# A minibinder for the strand edge and helical face of Pcc1

The starting design is a 64-residue minibinder that lays a strand and a helix against the transcription factor Pcc1 from Euryarchaeota. All structures and binding changes here are computed, not measured.

Target sequence: MMHEAIFTFETPDTGVIVRSLLPEAETDGAGRSWGTITETSESSFEIRIRAEDLTALRAALNTWLRLVQIAEEMVQTTKKAGRTNE

Starting binder sequence: QPVVYRHVIGPGKGENPIIVKMEFRIVGEPELVEETVILDSPEDLMEMLNFFMDEVEEVIEALQ

A model of the two together, with the target as the first chain:
């Protein structure tokens, strides 16, 4: 039974996040799930996943959302540090 | 009709809140799970996912 999940994110960090994750989408899942990431505007993006079952869907979502978390943490850390030199 | 769930985790300390709209369906079935949350921190993404997936599992169990 095919499952579909769509996660739409609204954040000003869209460009950085999409650029960071796009290569991962192209190497992910030749198996039981298919995922894409799409920049829908300057401040929004969508992760769409189709999976053959709920177990595959959960695994794919965990991978994708962990990558989003890491990318966003790096952006916020850079902003708080305020450093562009050294 | 889906209930729009709005959850704000703490007062905003981040300058870039993340709004996440999450949708789940079984292809060909009318049932839909839809949630919208506002996150103050990327650290909360995985907790959000766990909550959402628990709701999805409840819907799937109801279909059986």
């Amino acid at each position: 039974m095919m499952h579909e999940a769509i996660f739409t994110f609204e954040t000003p960090d869209t460009g950085v996040i999409v650029r960071s994750l796009l290569p991962e989408a192209e190497t992910d899942g030749a198996g039981r799930s298919w995922g894409t990431i799409t920049e829908t505007s300057e401040s929004s993006f969508e992760i769409r996943i189709r999976a053959e079952d709920l177990t595959a869907l959960r695994a794919a979502l965990n991978t994708w959302l962990r990558l989003v978390q890491i990318a966003e943490e790096m952006v916020q850390t850079t902003k708080k540090a305020g450093r562009t030199n050294e | 009709q889906p209930v729009v769930y709005r959850h704000v985790i703490g007062p905003g300390k981040g300058e870039n809140p993340i709004i996440v709209k999450m949708e789940f369906r079984i292809v060909g079935e009318p049932e839909l799970v839809e949630e919208t949350v506002i996150l103050d921190s990327p650290e909360d993404l995985m907790e959000m996912l766990n909550f959402f997936m628990d709701e999805v599992e409840e819907v799937i169990e109801a279909l059986q």

The binder's second strand pairs with a target strand, forming backbone hydrogen bonds along the stretch from target Met2 to Glu10. The binder's helix covers target Phe7 and a helical face running from target Leu54 to Glu73.

Each mutant is made from the best design so far and compared with it, and its swaps are dropped unless said to carry forward. Residues belong to the binder unless marked as the target's.

## The paired strand and the helix beside it

Asn16 rests on target Pro12, Ile19 pairs with target Glu10, and Phe24 lies against target His3 and Leu57. How would Asn16His+Ile19Ala+Phe24Tyr change the interaction?

It is predicted to weaken it greatly, and no reliable pose emerges. Alanine favors strands less than isoleucine does, which may loosen the pairing, but the three effects cannot be separated.

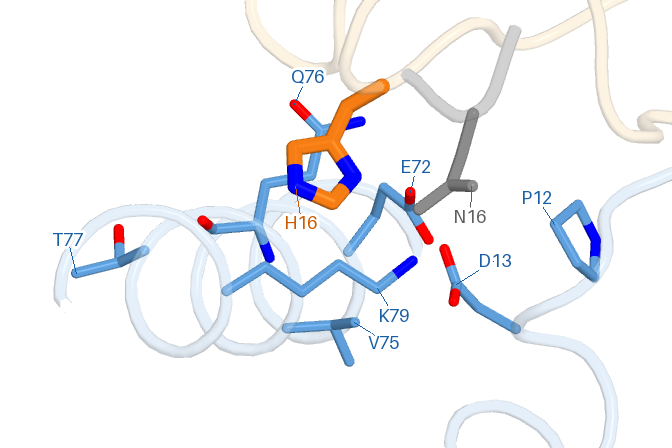
Asn16His is overlaid on the earlier pose near target Pro12 and Asp13, with the old side chain gray, the new one orange and target residues blue. These views use one predicted model apiece and draw its polar contacts as dashes; some don't hold up in repeat predictions, and the text doesn't count them.

Glu23 pairs with target Ile6, Pro42 touches target Gln69, Glu72 and Glu73, and Met46 meets target Asn62 and Leu65. After Glu23Lys+Pro42Asp+Met46Glu, does binding go down?

Yes, predicted binding falls steeply, leaving the binder's placement uncertain. Plausibly Asp42 repels the target's glutamates, while Glu46 puts a charge against its leucine.

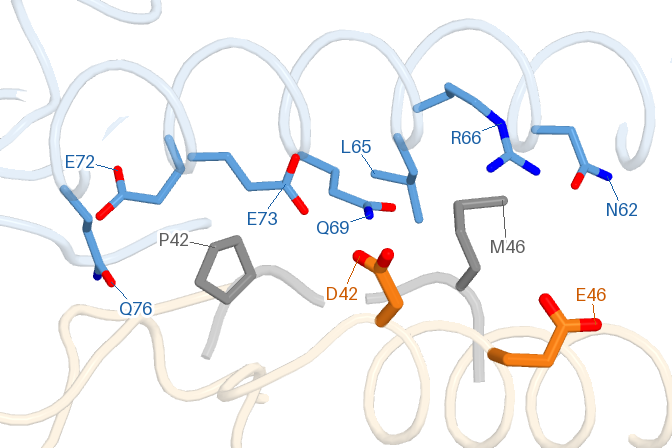
Met46Glu and Pro42Asp are overlaid on the earlier pose beside target Leu65, Glu72 and Glu73.

Ala62, in the helix, has no lasting contact with the target. Does Ala62Glu undermine what the starting design does well?

No, it improves predicted binding and carries forward. Glu62 also stays clear of the target, though Val56 now touches target Leu54. An indirect effect on the helix is possible, but the contacts do not settle the cause.

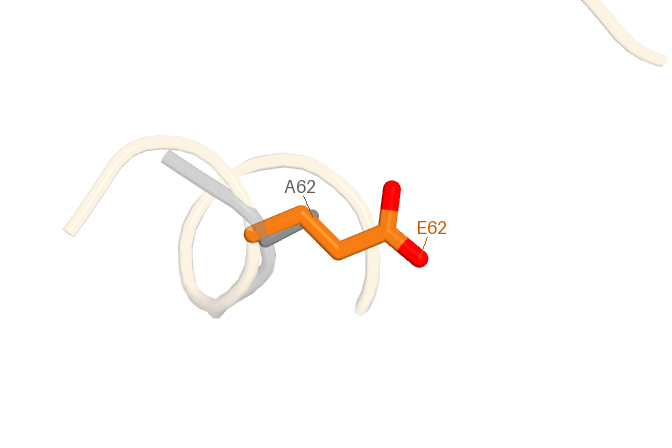
Ala62Glu is shown with no target residue near enough to draw.

Lys21 pairs with target Thr8, Phe24 touches target His3 and Leu57, and Leu49 sits among target Phe7, Leu61, Asn62 and Leu65. What would Lys21Phe+Phe24Tyr+Leu49Phe do to the interaction?

The modelled interaction becomes far weaker. Phe49 trades target Phe7 for target Arg58, and neither Phe21 nor Tyr24 holds a steady contact. Asp54 gains a salt bridge to target Arg58, but Arg25 loses its bridge to target Glu4 and Met48 leaves target Phe7. A ring at 49 may be too bulky to let strand and helix settle together.

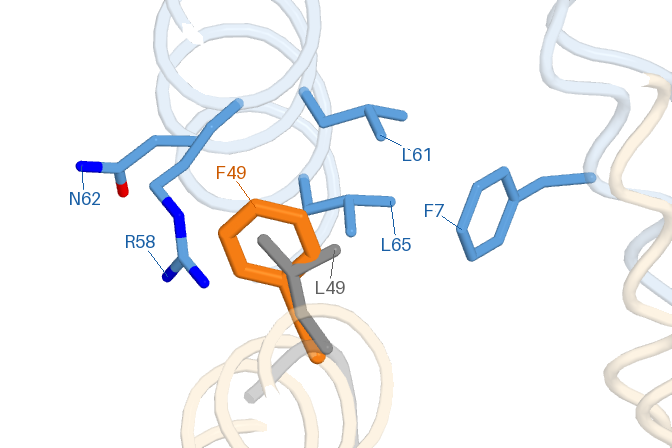
Leu49Phe is shown among target Phe7, Arg58, Leu61, Asn62 and Leu65.

Along the strand, Met22 covers target Phe7, Phe24 meets target His3 and Leu57, and Ile26 touches target Met1. Does binding drop after Met22Tyr+Phe24Pro+Ile26Lys?

Yes, it is expected to drop sharply, and no trustworthy pose is found. Proline is a likely contributor, since it removes the aromatic ring and tends to distort strands.

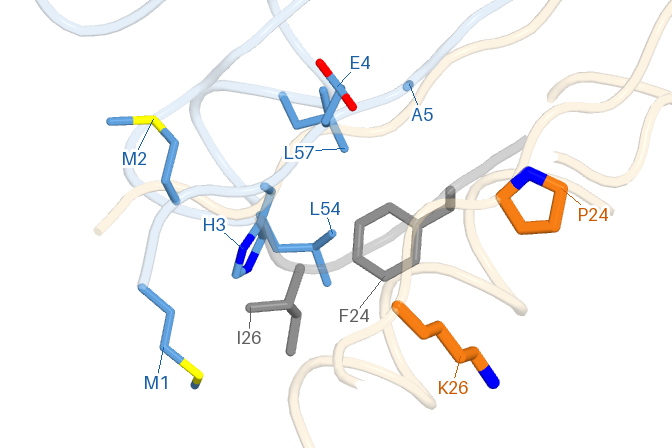
Phe24Pro and Ile26Lys are overlaid on the earlier pose near target Met1, His3 and Leu57.

## The loops and the strand near target His3

Lys13 sits in a loop without a steady target contact. Does Lys13Ser undercut the best design so far?

Yes, predicted binding is weaker. Ser13 makes no steady contact either, and Val56 loses its hold on target Leu54. Nothing at the swapped position explains the loss.

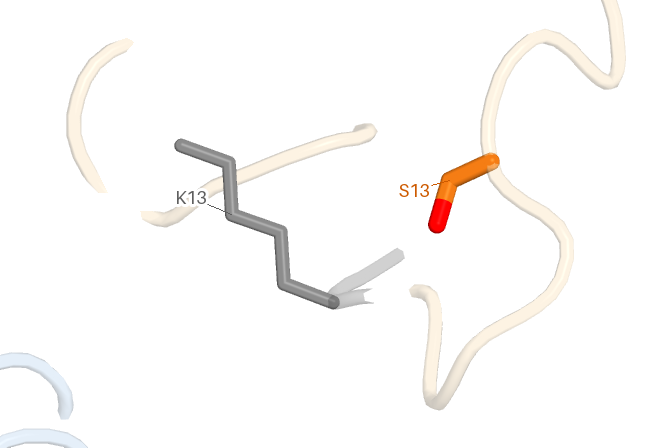
Lys13Ser is shown with the old binder overlaid on the new pose and no target residue in drawing range.

Ile19 pairs with target Glu10, Phe24 lies on target His3 and Leu57, and Val27 both pairs with and leans on target Met2. How would Ile19Thr+Phe24Arg+Val27Ala affect the interaction?

It would greatly weaken the computed interaction, with no dependable placement. Arginine's charge may suit the leucine-lined site poorly, and alanine offers target Met2 less surface.

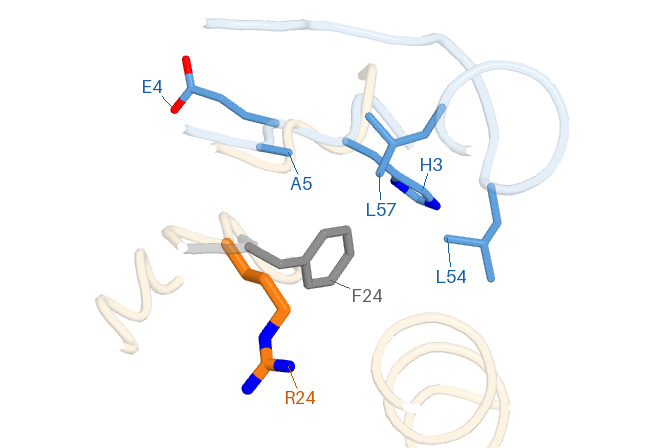
Phe24Arg is overlaid on the earlier pose near target His3, Leu54 and Leu57.

Val8 lies in a loop with no regular target contact, Glu23 pairs with target Ile6, and Phe24 touches target His3 and Leu57. After Val8Asn+Glu23Lys+Phe24Tyr, does binding fall?

No, predicted binding rises instead, and all three swaps carry forward. Tyr24 keeps the old contacts, reaches target Leu54 and hydrogen-bonds to target His3, while Met53 and Glu57 leave target Leu54. Lys23 preserves the backbone pairing, and Asn8 stays off the target. The new hydroxyl is an appealing explanation, but Phe24Tyr also appears in two much weaker mutants, so any benefit seems to depend on the accompanying swaps.

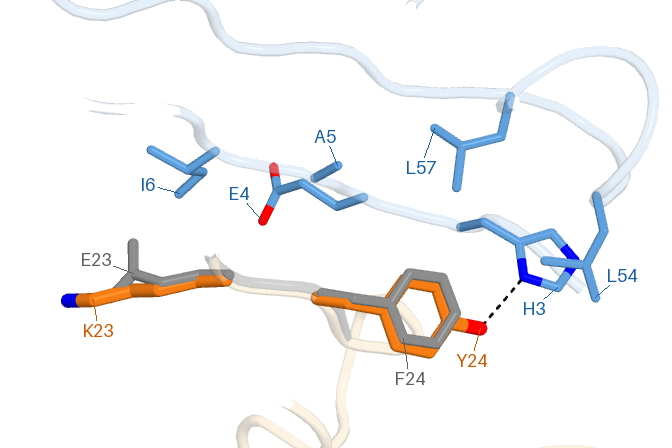
Phe24Tyr and Glu23Lys are shown with target His3, Ile6, Leu54 and Leu57.

Val27, just past the strand, pairs with target Met2 and now touches both target Met2 and Arg50. Does Val27Glu undermine the best design so far?

No, it keeps pace in predicted binding. Glu27 retains both interactions with target Met2 but loses target Arg50, forming no salt bridge despite the opposite charges. The backbone bond may matter more here than the side chain.

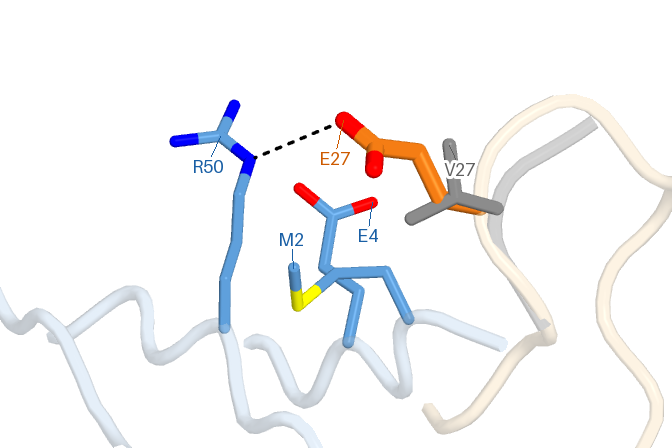
Val27Glu is shown near target Met2, Glu4 and Arg50.

## The helical face and the strand near target Glu10

Lys21 pairs with target Thr8, Pro42 meets target Gln69, Glu72 and Glu73, and Met53 lies against target Leu57 and Arg58. How would Lys21Tyr+Pro42His+Met53Gln alter the interaction?

It is predicted to weaken it severely, and the binder finds no convincing position. Histidine may fit poorly where compact proline sits, and glutamine makes a greasy contact more polar.

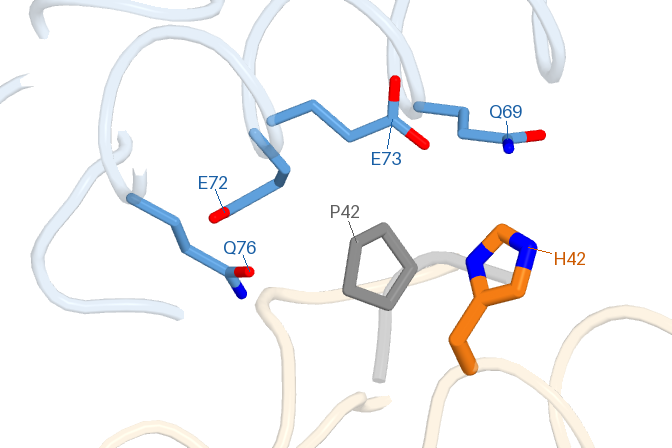
Pro42His is overlaid on the earlier pose beside target Gln69, Glu72 and Glu73.

Leu45, in the helix, nestles against target Val68 and Gln69. Does binding go down after Leu45Phe?

Yes, computed binding goes far down, and this swap alone leaves the pose unresolved. Both side chains are hydrophobic, so the ring's size or rigid shape is the likely problem.

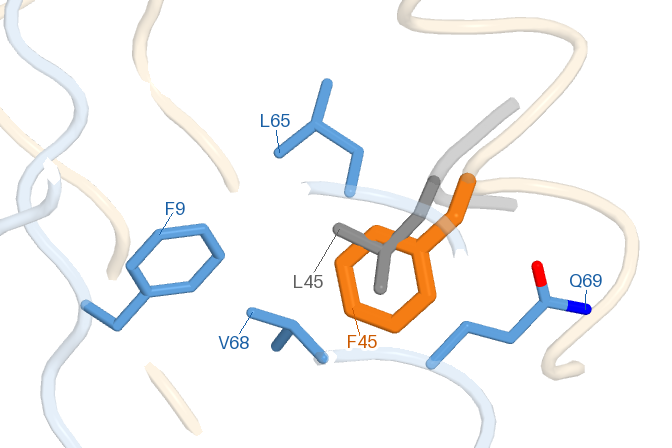
Leu45Phe is shown with target Phe9, Leu65, Val68 and Gln69.

Ile19 pairs with target Glu10 and also rests against it. Does Ile19Leu set the best design so far back?

No, predicted binding is about the same. Leu19 keeps both interactions, although Asn16 slips off target Pro12. This position apparently accepts a differently branched side chain of the same size.

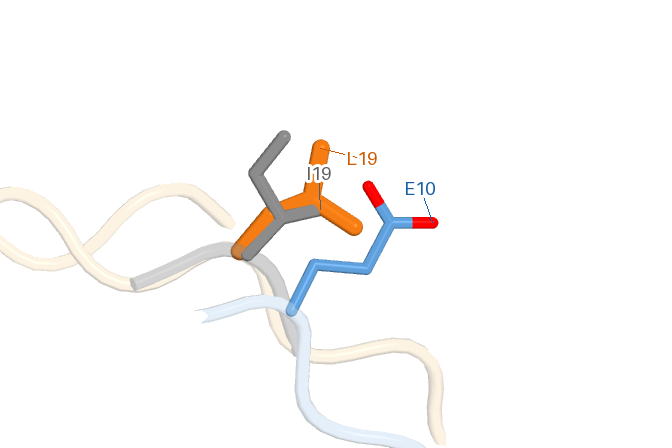
Ile19Leu is shown beside target Glu10.

Ile18 touches target Glu72, Met46 spans target Asn62, Leu65 and Arg66, and Leu49 meets target Leu61, Asn62 and Leu65. How would Ile18Thr+Met46Arg+Leu49Ile change the interaction?

It would leave it far weaker, by prediction, and the pose shifts. Thr18 hydrogen-bonds to target Glu72, Arg46 forms a salt bridge with target Glu73, and Ile49 settles on target Leu65, Arg66 and Gln69. Tyr24 meanwhile loses target His3 and Leu54. The new polar bonds seem not to repay the displaced packing.

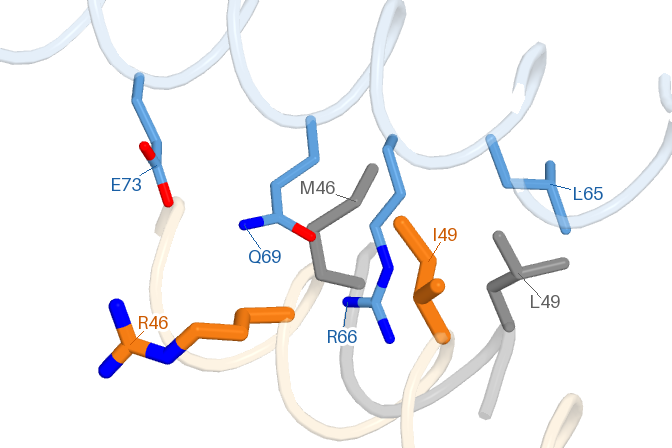
Leu49Ile and Met46Arg are shown near target Leu65, Arg66, Gln69 and Glu73, with the old binder overlaid on the new pose.

Ile19 and Lys23 pair with target Glu10 and Ile6 respectively, while Met46 lies across target Asn62, Leu65 and Arg66. After Ile19Lys+Lys23Tyr+Met46Val, does binding decline?

Yes, modelled binding declines sharply, with no clear bound arrangement. Valine is shorter than methionine and less suited to a helix, though the strand swaps may share responsibility.

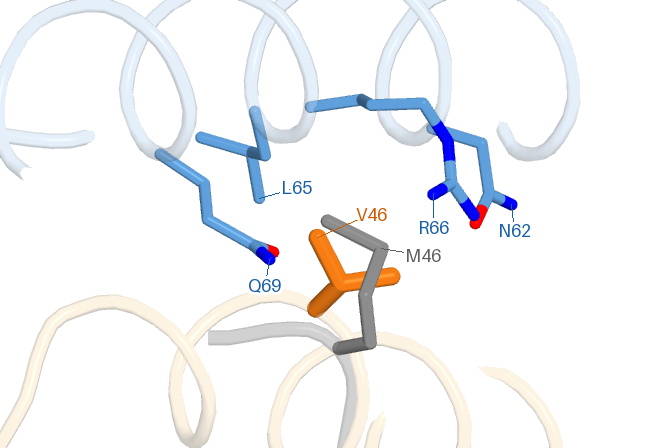
Met46Val is shown with target Asn62, Leu65, Arg66 and Gln69.

## The aromatic patch and the ends of the strand

Val20 sits on target Phe9, Met22 on target Phe7, and Ile60 on target Leu54. Does Val20Tyr+Met22Phe+Ile60Trp undermine this fit?

Yes, predicted binding suffers badly, and the binder shifts. Tyr20 turns to target Glu72, Phe22 covers target Phe7 and Phe9, and Trp60 reaches target Met1, His3 and Leu54. Asn16, Tyr24 and Ile26 each lose packing, suggesting that the larger rings together crowd the binder out of position.

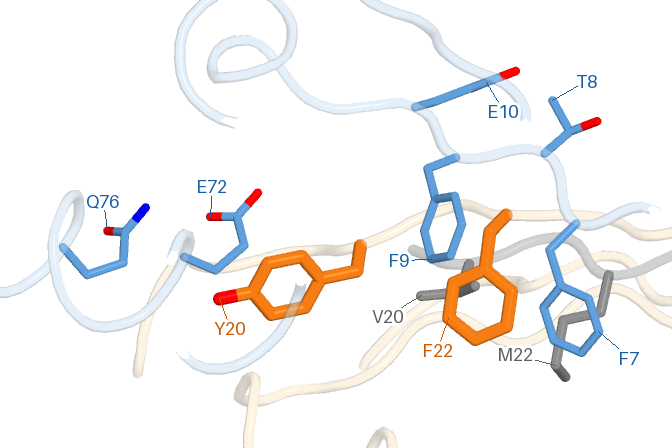
Met22Phe and Val20Tyr are shown near target Phe7, Phe9 and Glu72, with the old binder overlaid on the new pose.

Asn16, in the loop before the strand, touches target Pro12. What would Asn16Gln do to the interaction?

It likely wouldn't change the predicted strength. Gln16 touches the same proline, so this edge seems to have room for a longer amide.

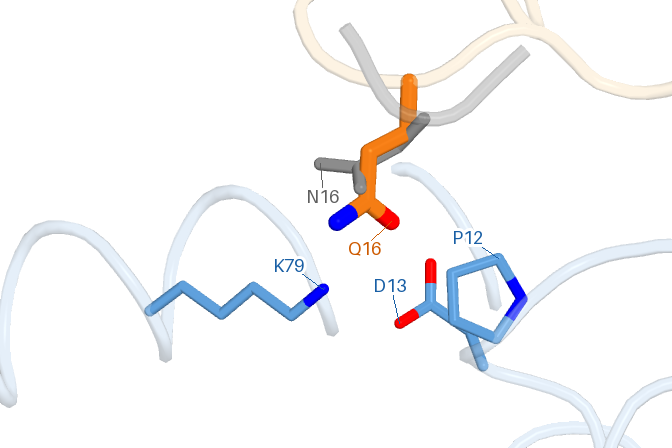
Asn16Gln is shown near target Pro12, Asp13 and Lys79.

Val4 has no steady target contact, Ile26 touches target Met1, and Arg25 holds target Glu4 by backbone pairing, packing and a salt bridge. Does binding fall after Val4Ile+Arg25Ala+Ile26Lys?

Yes, a large fall is predicted. Ala25 keeps only the backbone bond, Lys26 touches target Met1 and His3, and Ile4 stays clear. Losing arginine's charge pairing and surface is the likeliest cause, although that swap is not tested alone.

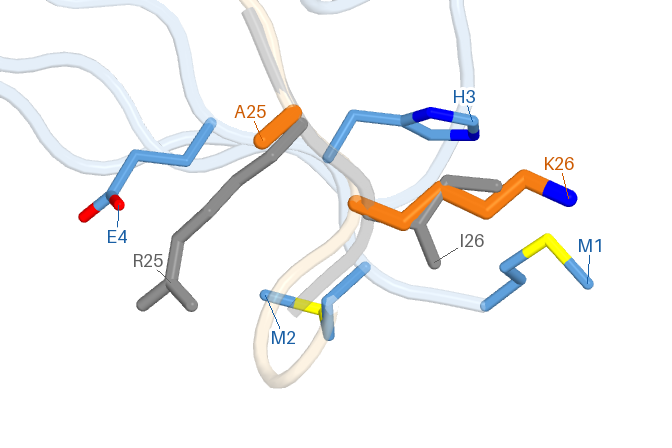
Arg25Ala and Ile26Lys are shown with target Met1, Met2, His3 and Glu4.

Tyr24 bonds to target His3 and lies on target Leu54 and Leu57, Val27 meets target Met2 and Arg50, and Val56 grazes target Leu54. Does Tyr24Arg+Val27Glu+Val56Glu undercut the best design so far?

Yes, expected binding is far weaker, and no credible pose remains. Val27Glu is about neutral alone, so suspicion falls on the two charges placed near the target's leucines.

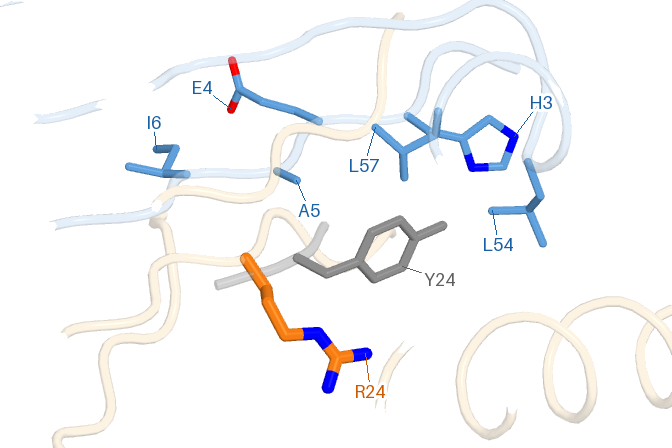
Tyr24Arg is overlaid on the earlier pose near target His3, Leu54 and Leu57.

Ile19 pairs with target Glu10, Tyr24 engages target His3, Leu54 and Leu57, and Met48 touches target Phe7. How would Ile19Glu+Tyr24Ala+Met48Val change the interaction?

It is predicted to weaken it. Glu19 keeps its contacts despite the like charge, but Ala24 only brushes target Glu4 and Ala5, and Val48 loses touch. Leu45 moves off target Gln69 and onto target Phe9 and Leu65. The shortened side chains at 24 and 48 probably leave gaps that repacking only partly fills.

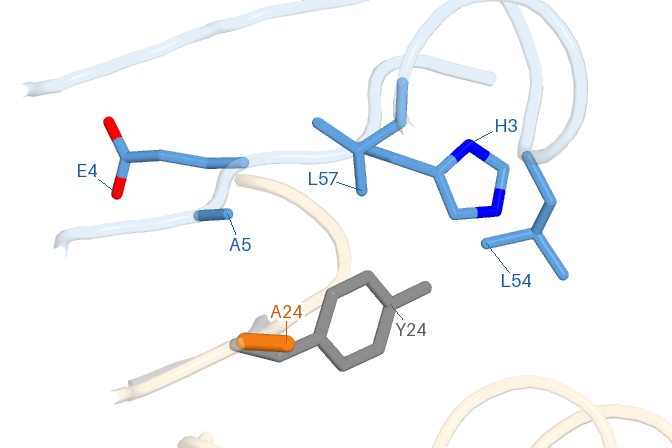
Tyr24Ala is shown with target His3, Glu4, Ala5, Leu54 and Leu57.

## The whole interface

The best design overall carries Val8Asn+Glu23Lys+Phe24Tyr+Ala62Glu. It is predicted to bind far better than the starting design, and its interface is modelled with confidence.

Final binder sequence: QPVVYRHNIGPGKGENPIIVKMKYRIVGEPELVEETVILDSPEDLMEMLNFFMDEVEEVIEELQ

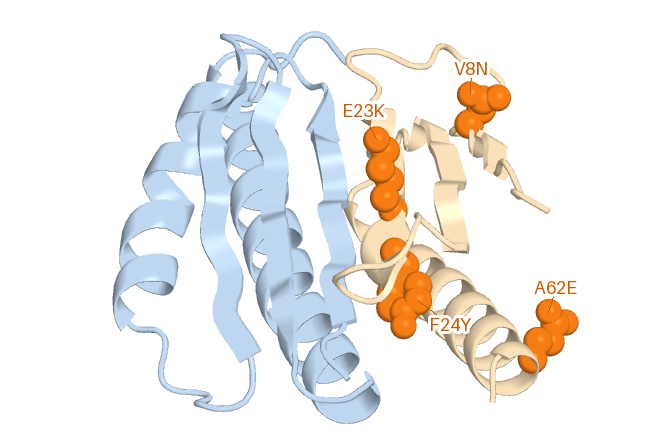
The final complex shows the target in pale blue and the binder in pale orange, with side chains that differ from the start as orange spheres.

The predictions favor a binder whose backbone pairs with the target strand at positions 19, 21, 23, 25 and 27. They favor an aromatic ring at 24, with tyrosine able to bond to target His3, and arginine at 25 opposite target Glu4. Medium-sized hydrophobic residues at 20, 22 and 48, together with Phe52, cover target Phe7 and Phe9. Against the helical face, the favored set is Pro42, Leu45, Met46, Leu49, Met53 and Ile60, though only Leu45 is tested alone.

The edges look more forgiving, accepting Gln16, Leu19 or Glu27 without predicted gain. Positions outside the interface also count, with glutamate favored over alanine at 62 and lysine over serine at 13. The predictions argue against a ring at 45 and, less directly because the swaps come in groups, against extra bulk at 20, 22, 49 and 60, proline in the paired strand, new charges beside the target's leucines, and shorter side chains at 24, 25, 46 and 48.